Researcher: The target is a coil containing protein from unclassified Caudoviricetes, possibly just one domain of it: MKTPNELRIDLAKSQRMKKTQEKWLHFCKRLEDAGCWNEKTEHEGCKIGDSVNFVESKSTSGGCISFSQRKGIAFAFGENNMVVMYRGEMKRIALGA

The starting binder is a nanobody: EVQLVESGGGLVQPGGSLTLSCAASGFTLDDNDVAWYRQAPGKKRELVAGILSDGGTKYMDSVKGRFTISRDNAKNSVYLQMNSLRAEDTAVYYCATYIVRRGQPLAVWGQGTLVTVSS

Here is the predicted structure of the unmutated complex.
């Protein structure tokens, strides 16, 4: 019954997000204003607030790219991408069909 | 169905050029990180170049200045421009990315495209 943004606000205010609440409430507003993140609460059974595993790519000092599996929290779903919250950052990641 | 398809490989003389393409189907690449790898016979697969979500690019030392990775979102594709090719660049070239399915990372690899540099 709740909208995607209402679910994101609930998540941002939860004990899980206590340390960074103001930042995540700011992101909730930005996502709502963008519009493309306001129609879906889930994708393939993964819902806003669920844990999600993803691969983070980072440049190394040697000019290489490292890949590490990380665990974040599903924050938004669009048509082709999702947003994952991880360590104070929003990560946009492609979804499969 | 989710896949990547490489193309553009072939036989070229030393000093020549090739452009490899990596086309995604069944999903949208957008700003997703994409890497090119290569594997020569009897050797381990090695990272050649990558393009990150912020547009940053990285290259292995031996290809810097010769190879350029680029993205074309309208074509849902990534490209590897290879110039000044050398015999040591002979390999099967693969593109790869990571997506999320059911809350889990899934590596998506292409089938590879063969590049042979020979006189």
């Amino acid at each position: 019954m709740k909208t995607p943004n209402e679910l994101r606000i609930d998540l941002a205010k939860s004990q899980r997000m206590k340390k960074t609440q103001e930042k995540w409430l700011h992101f909730c507003k930005r996502l709502e204003d963008a519009g493309c993140w306001n129609e879906k609460t889930e994708h393939e059974g993964c819902k806003i607030g669920d844990s999600v595993n993803f691969v983070e790519s980072k440049s190394t000092s040697g000019g290489c790219i490292s890949f590490s599996q990380r665990k974040g929290i599903a924050f938004a779903f669009g048509e082709n991408n999702m947003v994952v919250m991880y360590r104070g950052e929003m990560k946009r990641i492609a979804l499969g069909a | 169905e989710v896949q990547l398809v490489e193309s553009g490989g072939g036989l070229v003389q030393p000093g020549g050029s090739l452009t490899l393409s990596c086309a995604a189907s069944g999903f949208t690449l957008d700003d997703n990180d994409v890497a090119w790898y290569r594997q020569a016979p009897g050797k381990k697969r090695e990272l050649v170049a990558g393009i990150l979500s912020d547009g940053g690019t990285k290259y292995m030392d031996s290809v810097k200045g010769r190879f350029t990775i680029s993205r074309d979102n309208a074509k849902n594709s990534v490209y590897l421009q290879m110039n000044s090719l050398r015999a040591e660049d002979t390999a099967v070239y693969y593109c790869a990315t990571y997506i999320v399915r059911r809350g889990q990372p899934l590596a998506v690899w292409g089938q590879g495209t063969l590049v042979t540099v020979s006189s």

Where do they meet?

Modeller: Mostly along the target's strands. Numbering each chain sequentially, without an antibody scheme, binder V100 in CDR3 rests against target V52, F54, M82 and I93, while that loop pairs its backbone with target N53 and A94. CDR1 reaches target S57, N80 and A94, and CDR2 lies near target I65. All structures and binding effects here are computed, with no laboratory measurement behind them.

Researcher: With that as the parent sequence, how would binding shift with T28N/K58S/Q104R?

Modeller: It would likely weaken. Binder T28 and Q104 hydrogen-bond to target N80 and N53, and binder K58 lies against target S59, G63 and I65. The variant has no reliable placement, so I cannot say which substitution matters.

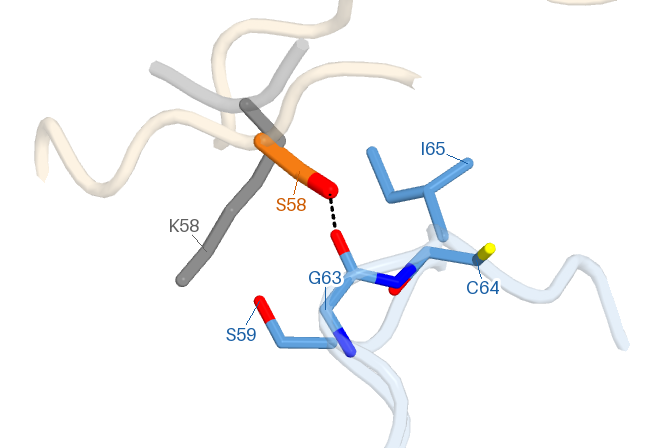
Binder K58S near target S59, G63 and I65, with the old side chain gray, the new one orange and target residues blue. Only one of the repeated predictions is pictured each time, with dashes for its possible hydrogen bonds; the text counts only contacts that most of the models share.

Researcher: Is T28S/V100K beneficial, detrimental or neutral?

Modeller: Strongly detrimental in the prediction, with no dependable complex. Serine keeps the hydroxyl at binder position 28, but lysine brings a charge to the hydrophobic patch around target V52 and I93, plausibly the greater cost.

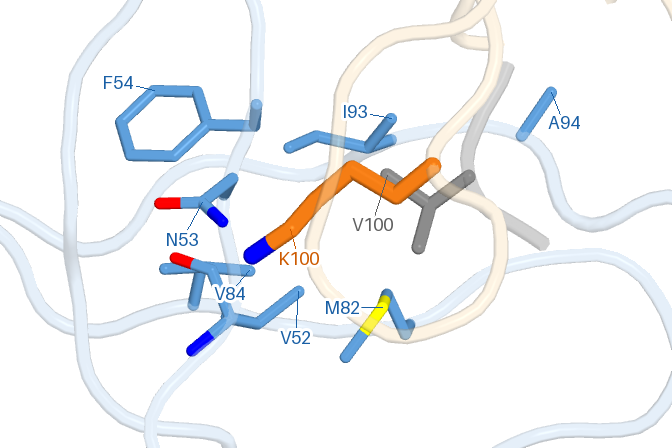
Binder V100K laid onto the earlier pose, near target V52, F54, M82 and I93.

Researcher: Which direction does binding take with L52Y/Q104P?

Modeller: Sharply downward, as modelled, and the binding geometry is uncertain. Binder L52 only grazes the target here. Proline cannot make binder Q104's side-chain hydrogen bond to target N53 and may distort CDR3.

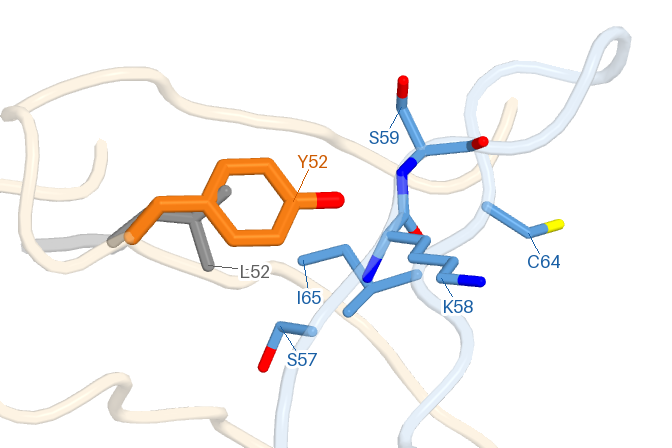
Binder L52Y near target S57, S59 and I65.

Researcher: What happens when the binder carries D33Y/R102Y?

Modeller: Predicted binding deteriorates. Binder Y33 reaches target I65 and F67 but gives up aspartate's hydrogen bond to target S57. Binder Y102 keeps the contacts with target E44, while binder V100 leaves target M82. The added aromatic packing apparently does not repay those losses.

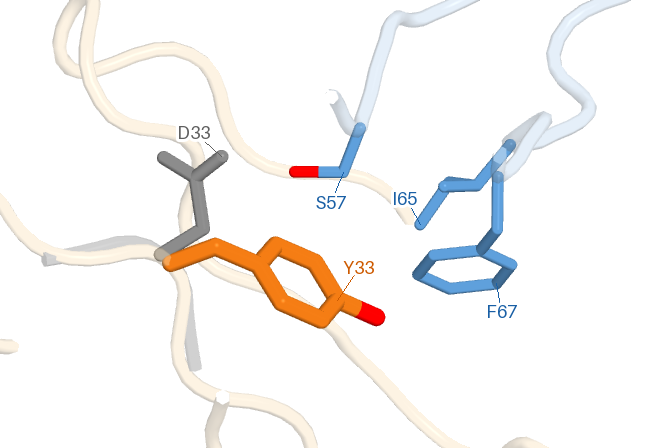
Binder D33Y near target S57, I65 and F67.

Researcher: How would binding shift with I99V/R102K?

Modeller: It is predicted to strengthen, and this becomes the parent sequence. Binder V99 retains target A94 and adds G96, which binder V2 now touches too. Binder K102 meets target E44 as arginine did. The smaller valine may let the loop settle closer, though either substitution could be responsible.

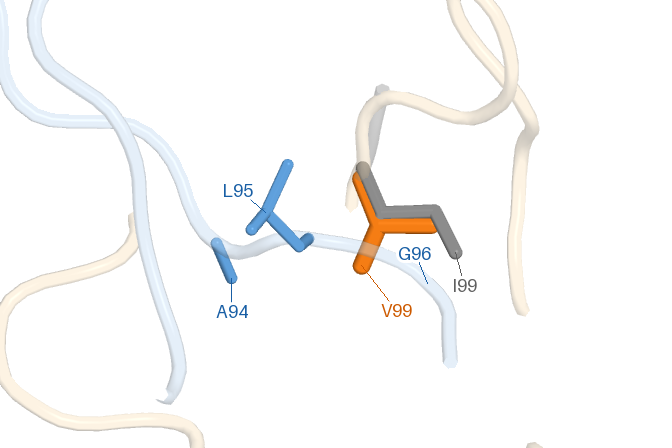
Binder I99V near target A94, L95 and G96.

Researcher: How would you label G26V/Y59S/G103I?

Modeller: Beneficial in the prediction, so all three join the parent sequence. Binder I103 keeps glycine's backbone pairing with target N53 and adds hydrophobic contact with target C46 and V52. Binder positions 26 and 59 have little contact before or after. Elsewhere, binder D30 trades a hydrogen bond to target N81 for packing against R92, binder L52 settles against target S57, and binder K102 loses its backbone bond to target E44. Isoleucine's packing is an attractive explanation, but it is not isolated.

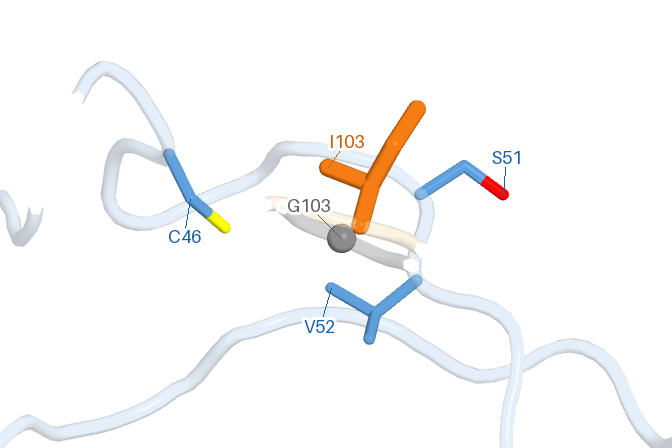
Binder G103I near target C46, S51 and V52.

Researcher: Which way does N32M/R101V move binding?

Modeller: Downward, by prediction. In the parent sequence, binder N32 and R101 hydrogen-bond to the backbone of target A94 and A97. The replacements still pack there, but their nonpolar side chains cannot supply those bonds, which probably matters. Binder D30 and D31 also lose packing against target R92.

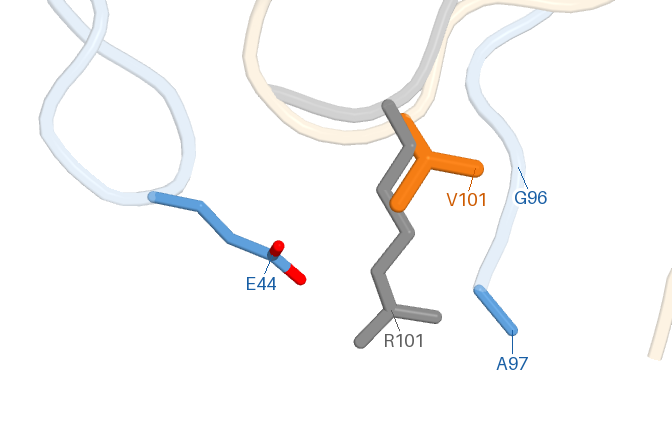
Binder R101V near target E44, G96 and A97.

Researcher: What happens with L52Y/I103E?

Modeller: Predicted binding deteriorates greatly, leaving no trustworthy arrangement. Binder L52 now fits against target S57, K58, S59 and I65, where tyrosine may be too bulky. Glutamate would put a charge beside nonpolar target C46 and V52.

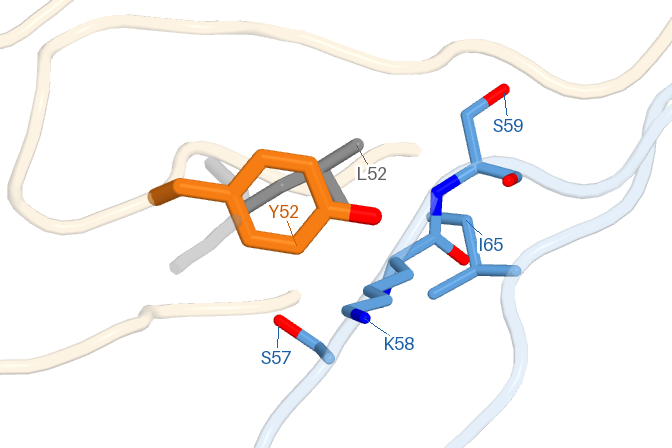
Binder L52Y laid onto the earlier pose, near target S57, K58, S59 and I65.

Researcher: How would binding respond to L52Q/V99G?

Modeller: It is expected to weaken greatly, and the binder cannot be placed reliably. Glutamine makes the side chain beside target I65 polar, while glycine removes the one touching target A94 and G96 and may loosen CDR3.

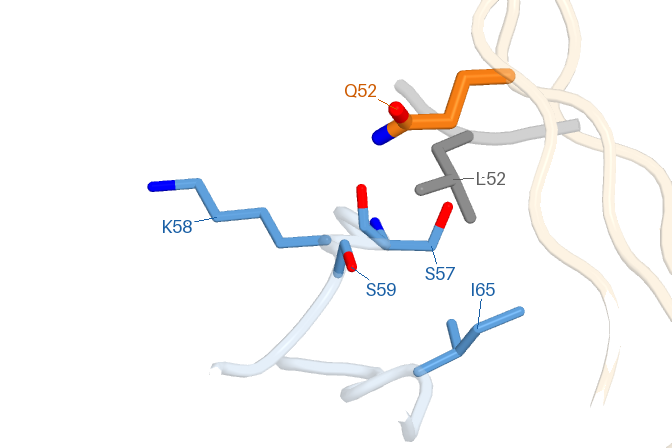
Binder L52Q laid onto the earlier pose, near target S57, K58, S59 and I65.

Researcher: Is F27S/T28E/Y98F helpful, harmful or neutral?

Modeller: Very harmful, as computed. Binder E28 gains a hydrogen bond to target N81 and a salt bridge with R92, and binder F98 touches target F67 as well as V55. However, binder position 27 lets go of target A94, and binder S53 loses backbone bonds to target S57. The new contacts seem worth less than the old ones.

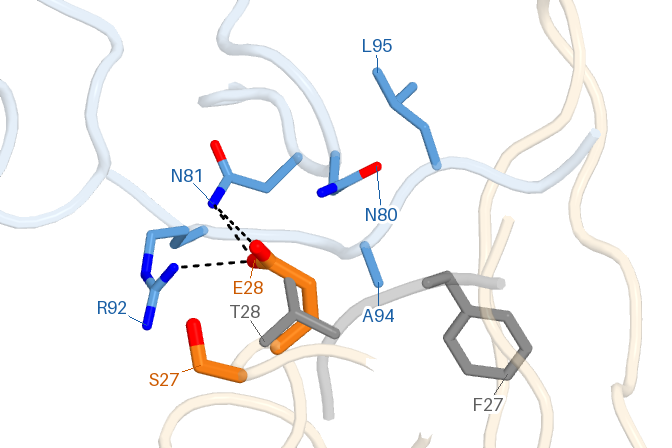
Binder F27S/T28E near target N80, N81, R92 and A94.

Researcher: Which direction does D31E/V99D/I103F take binding?

Modeller: Steeply downward in the prediction, without a credible complex. Glutamate lengthens the side chain that pairs with target R92, aspartate puts charge beside target A94, and phenylalanine may crowd target C46 and V52. Any of these could contribute.

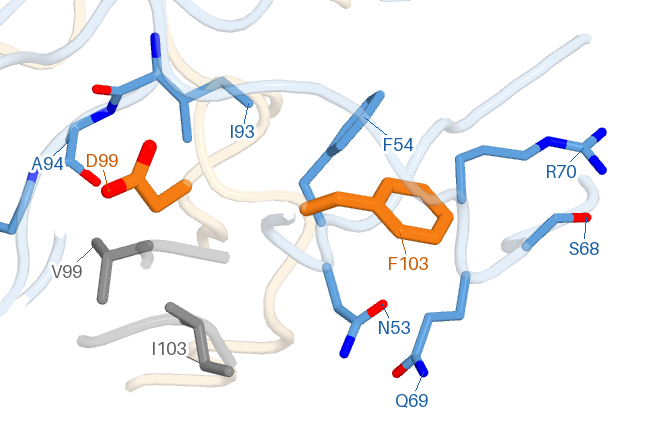
Binder V99D/I103F laid onto the earlier pose, with target N53, F54, Q69 and A94.

Researcher: What happens with V26K/Y98L/Q104N?

Modeller: Modelled binding deteriorates greatly, and the placement is unresolved. Binder V26 only brushes target N80, so I would sooner suspect removing the ring against target V55 or shortening the amide that reaches target N53.

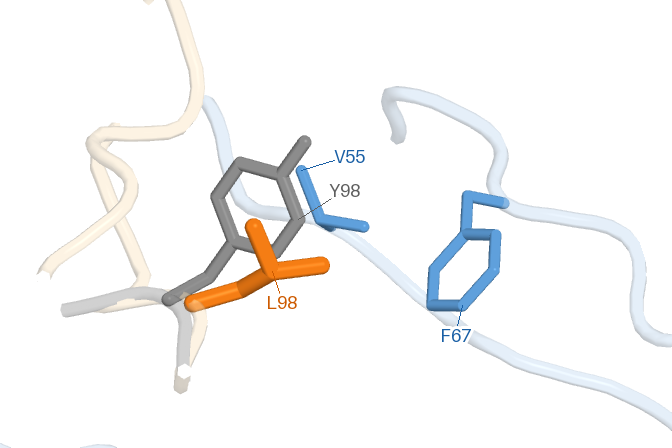
Binder Y98L laid onto the earlier pose, near target V55 and F67.

Researcher: How would binding shift with S53R/Y98W?

Modeller: It is predicted to weaken greatly. Binder S53 nestles against target E56 and bonds to S57 through both backbone and hydroxyl. Arginine abandons that network for a bond to the backbone of target R92, perhaps because it cannot fit. Binder W98 keeps target V55 and adds F67, while binder L47 loses target I65.

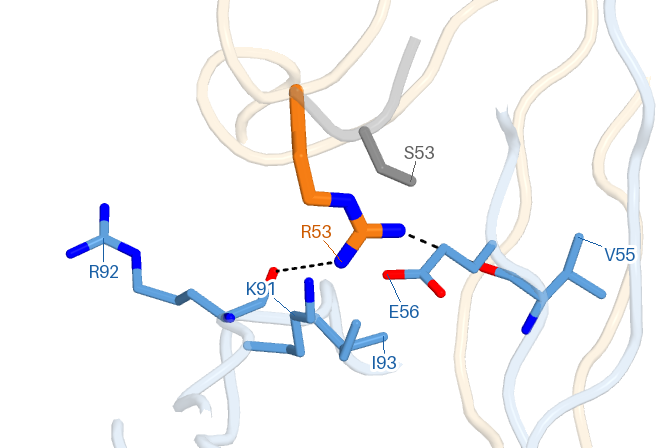
Binder S53R with target V55, E56 and R92, the old binder laid onto the new pose.

Researcher: What label fits S53V/V99W/R101I?

Modeller: Strongly detrimental, by prediction, with no convincing geometry. This step removes the side chains that hydrogen-bond to target S57 and A97, and tryptophan may be too large beside target A94 and G96.

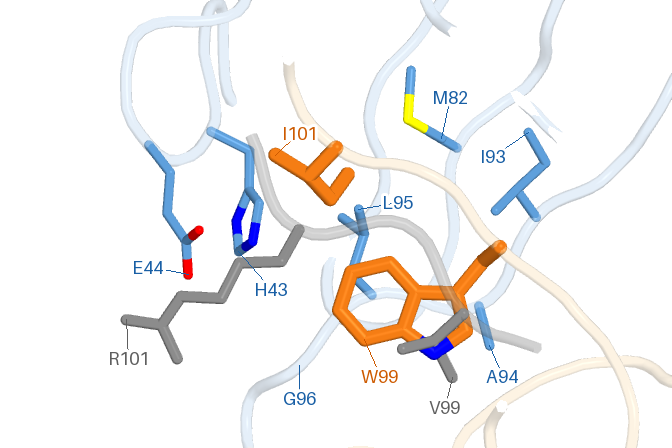
Binder V99W/R101I near target E44, I93, A94 and G96.

Researcher: Which way does binding go with T28Y/D31N/S53Y?

Modeller: Far downward, as modelled. Binder N31 still touches target R92 but, being neutral, loses the salt bridge. Binder Y53 has no lasting contact to replace serine's bonds to target S57, and binder position 28 remains marginal. Both polar losses are plausible causes.

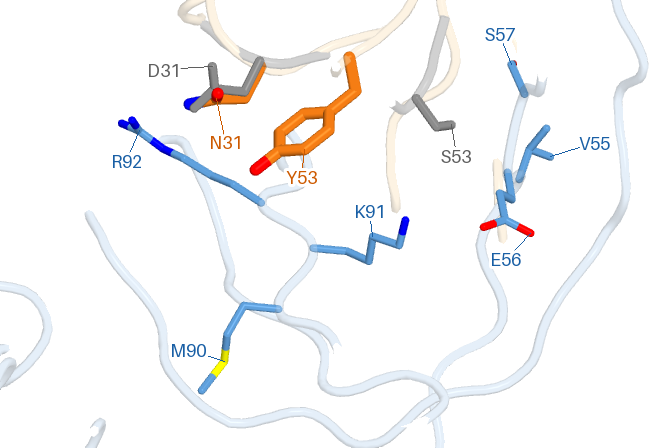
Binder D31N/S53Y near target E56, S57 and R92.

Researcher: What happens when the binder carries D31Y/S53K?

Modeller: Predicted binding deteriorates sharply. Binder Y31 lies against target R92, but the salt bridges from binder positions 30 and 31 disappear. Binder K53 leaves target S57 and merely grazes R92, a like charge. This region seems to favor acidic partners.

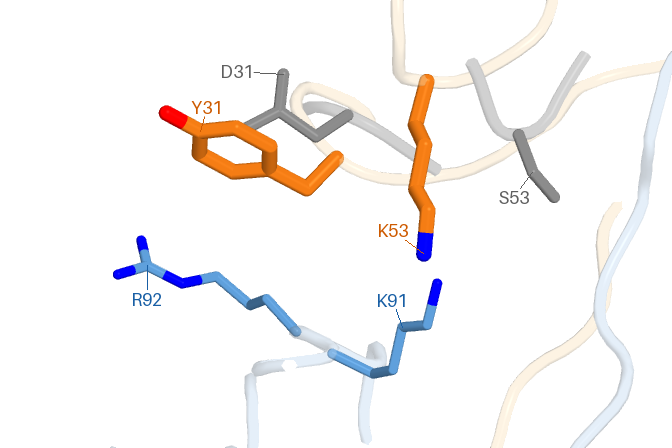
Binder D31Y/S53K with target K91 and R92, the old binder laid onto the new pose.

Researcher: How would binding change with A35L/I51Y/R101N?

Modeller: It is expected to weaken. Binder L35 gains packing against target F67, while binder position 51 loses its faint contact with target S57. Binder N101 appears too short to keep arginine's bond to target A97, and binder D33 and L52 also lose contacts with target S57.

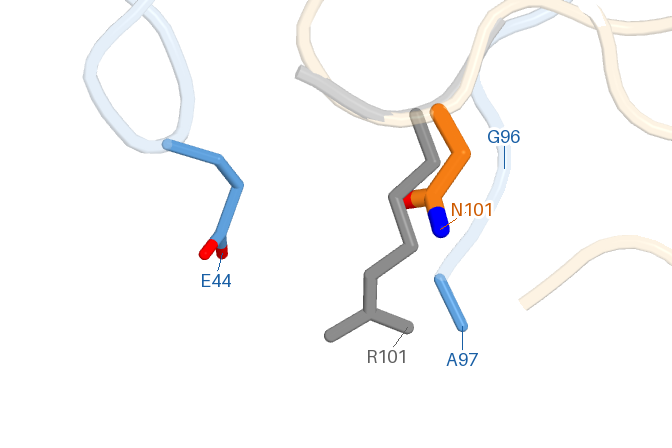
Binder R101N near target E44, G96 and A97.

Researcher: Is N32E/L52A/K58F beneficial, detrimental or neutral?

Modeller: Strongly detrimental in the prediction, with no settled placement. Glutamate lacks asparagine's donor for the backbone of target A94, and alanine removes most of leucine's packing surface. Phenylalanine may also fit target G63, C64 and I65 less well than flexible lysine.

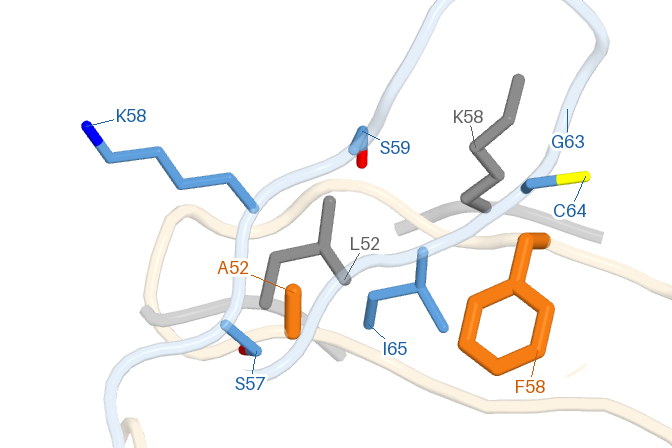
Binder L52A/K58F near target S57, S59, G63, C64 and I65.

Researcher: In which direction does S53L/K58T move binding?

Modeller: Sharply downward, as computed. Binder T58 keeps contact with target I65 and adds bonds to the backbone of G63 and C64. But binder L53 loses serine's hold on target S57, and binder D30 loses its salt bridge with target R92, apparently outweighing the gain.

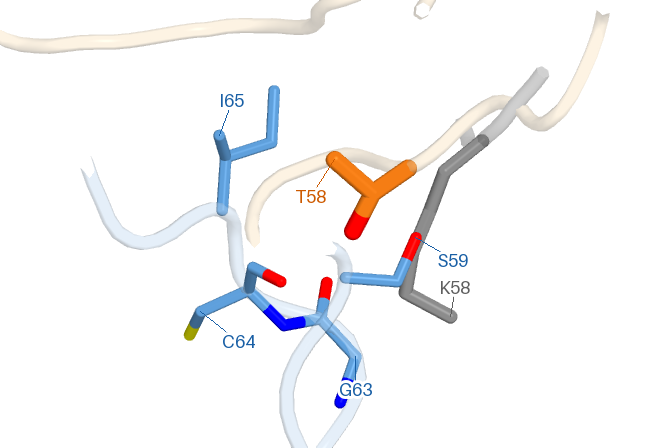
Binder K58T near target G63, C64 and I65.

Researcher: Which design is best overall?

Modeller: The one carrying G26V/Y59S/I99V/R102K/G103I. It is predicted to bind far better than the start, with moderate confidence in its interface: EVQLVESGGGLVQPGGSLTLSCAASVFTLDDNDVAWYRQAPGKKRELVAGILSDGGTKSMDSVKGRFTISRDNAKNSVYLQMNSLRAEDTAVYYCATYVVRKIQPLAVWGQGTLVTVSS

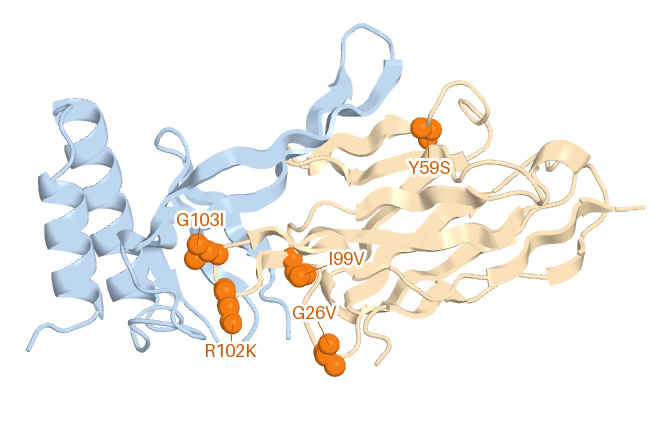
The final complex, with the target pale blue, the binder pale orange and side chains that differ from the start as orange spheres.

Researcher: What does this target want from a binder?

Modeller: Every step combines substitutions, so individual preferences are inferences. The predictions favor a CDR3 that pairs its backbone with target N53 and A94 and presents branched hydrophobic side chains: binder V99 against target A94 and G96, V100 against target V52, M82 and I93, and I103 against target C46 and V52. Binder Y98 and P105 cover target V55, while binder R101 and Q104 hydrogen-bond to target A97 and N53.

Outside CDR3, they favor acidic binder D30 and D31 at target R92, a donor such as binder N32 at target A94, and small polar binder D33 and S53 at target S57. Binder L47, L52, K58 and M60 supply packing around target I65.

They disfavor charge at binder positions 99, 100 and 103, larger side chains at 53, replacing leucine at 52, and gaining new contacts at the expense of the existing bonds to target S57 and R92.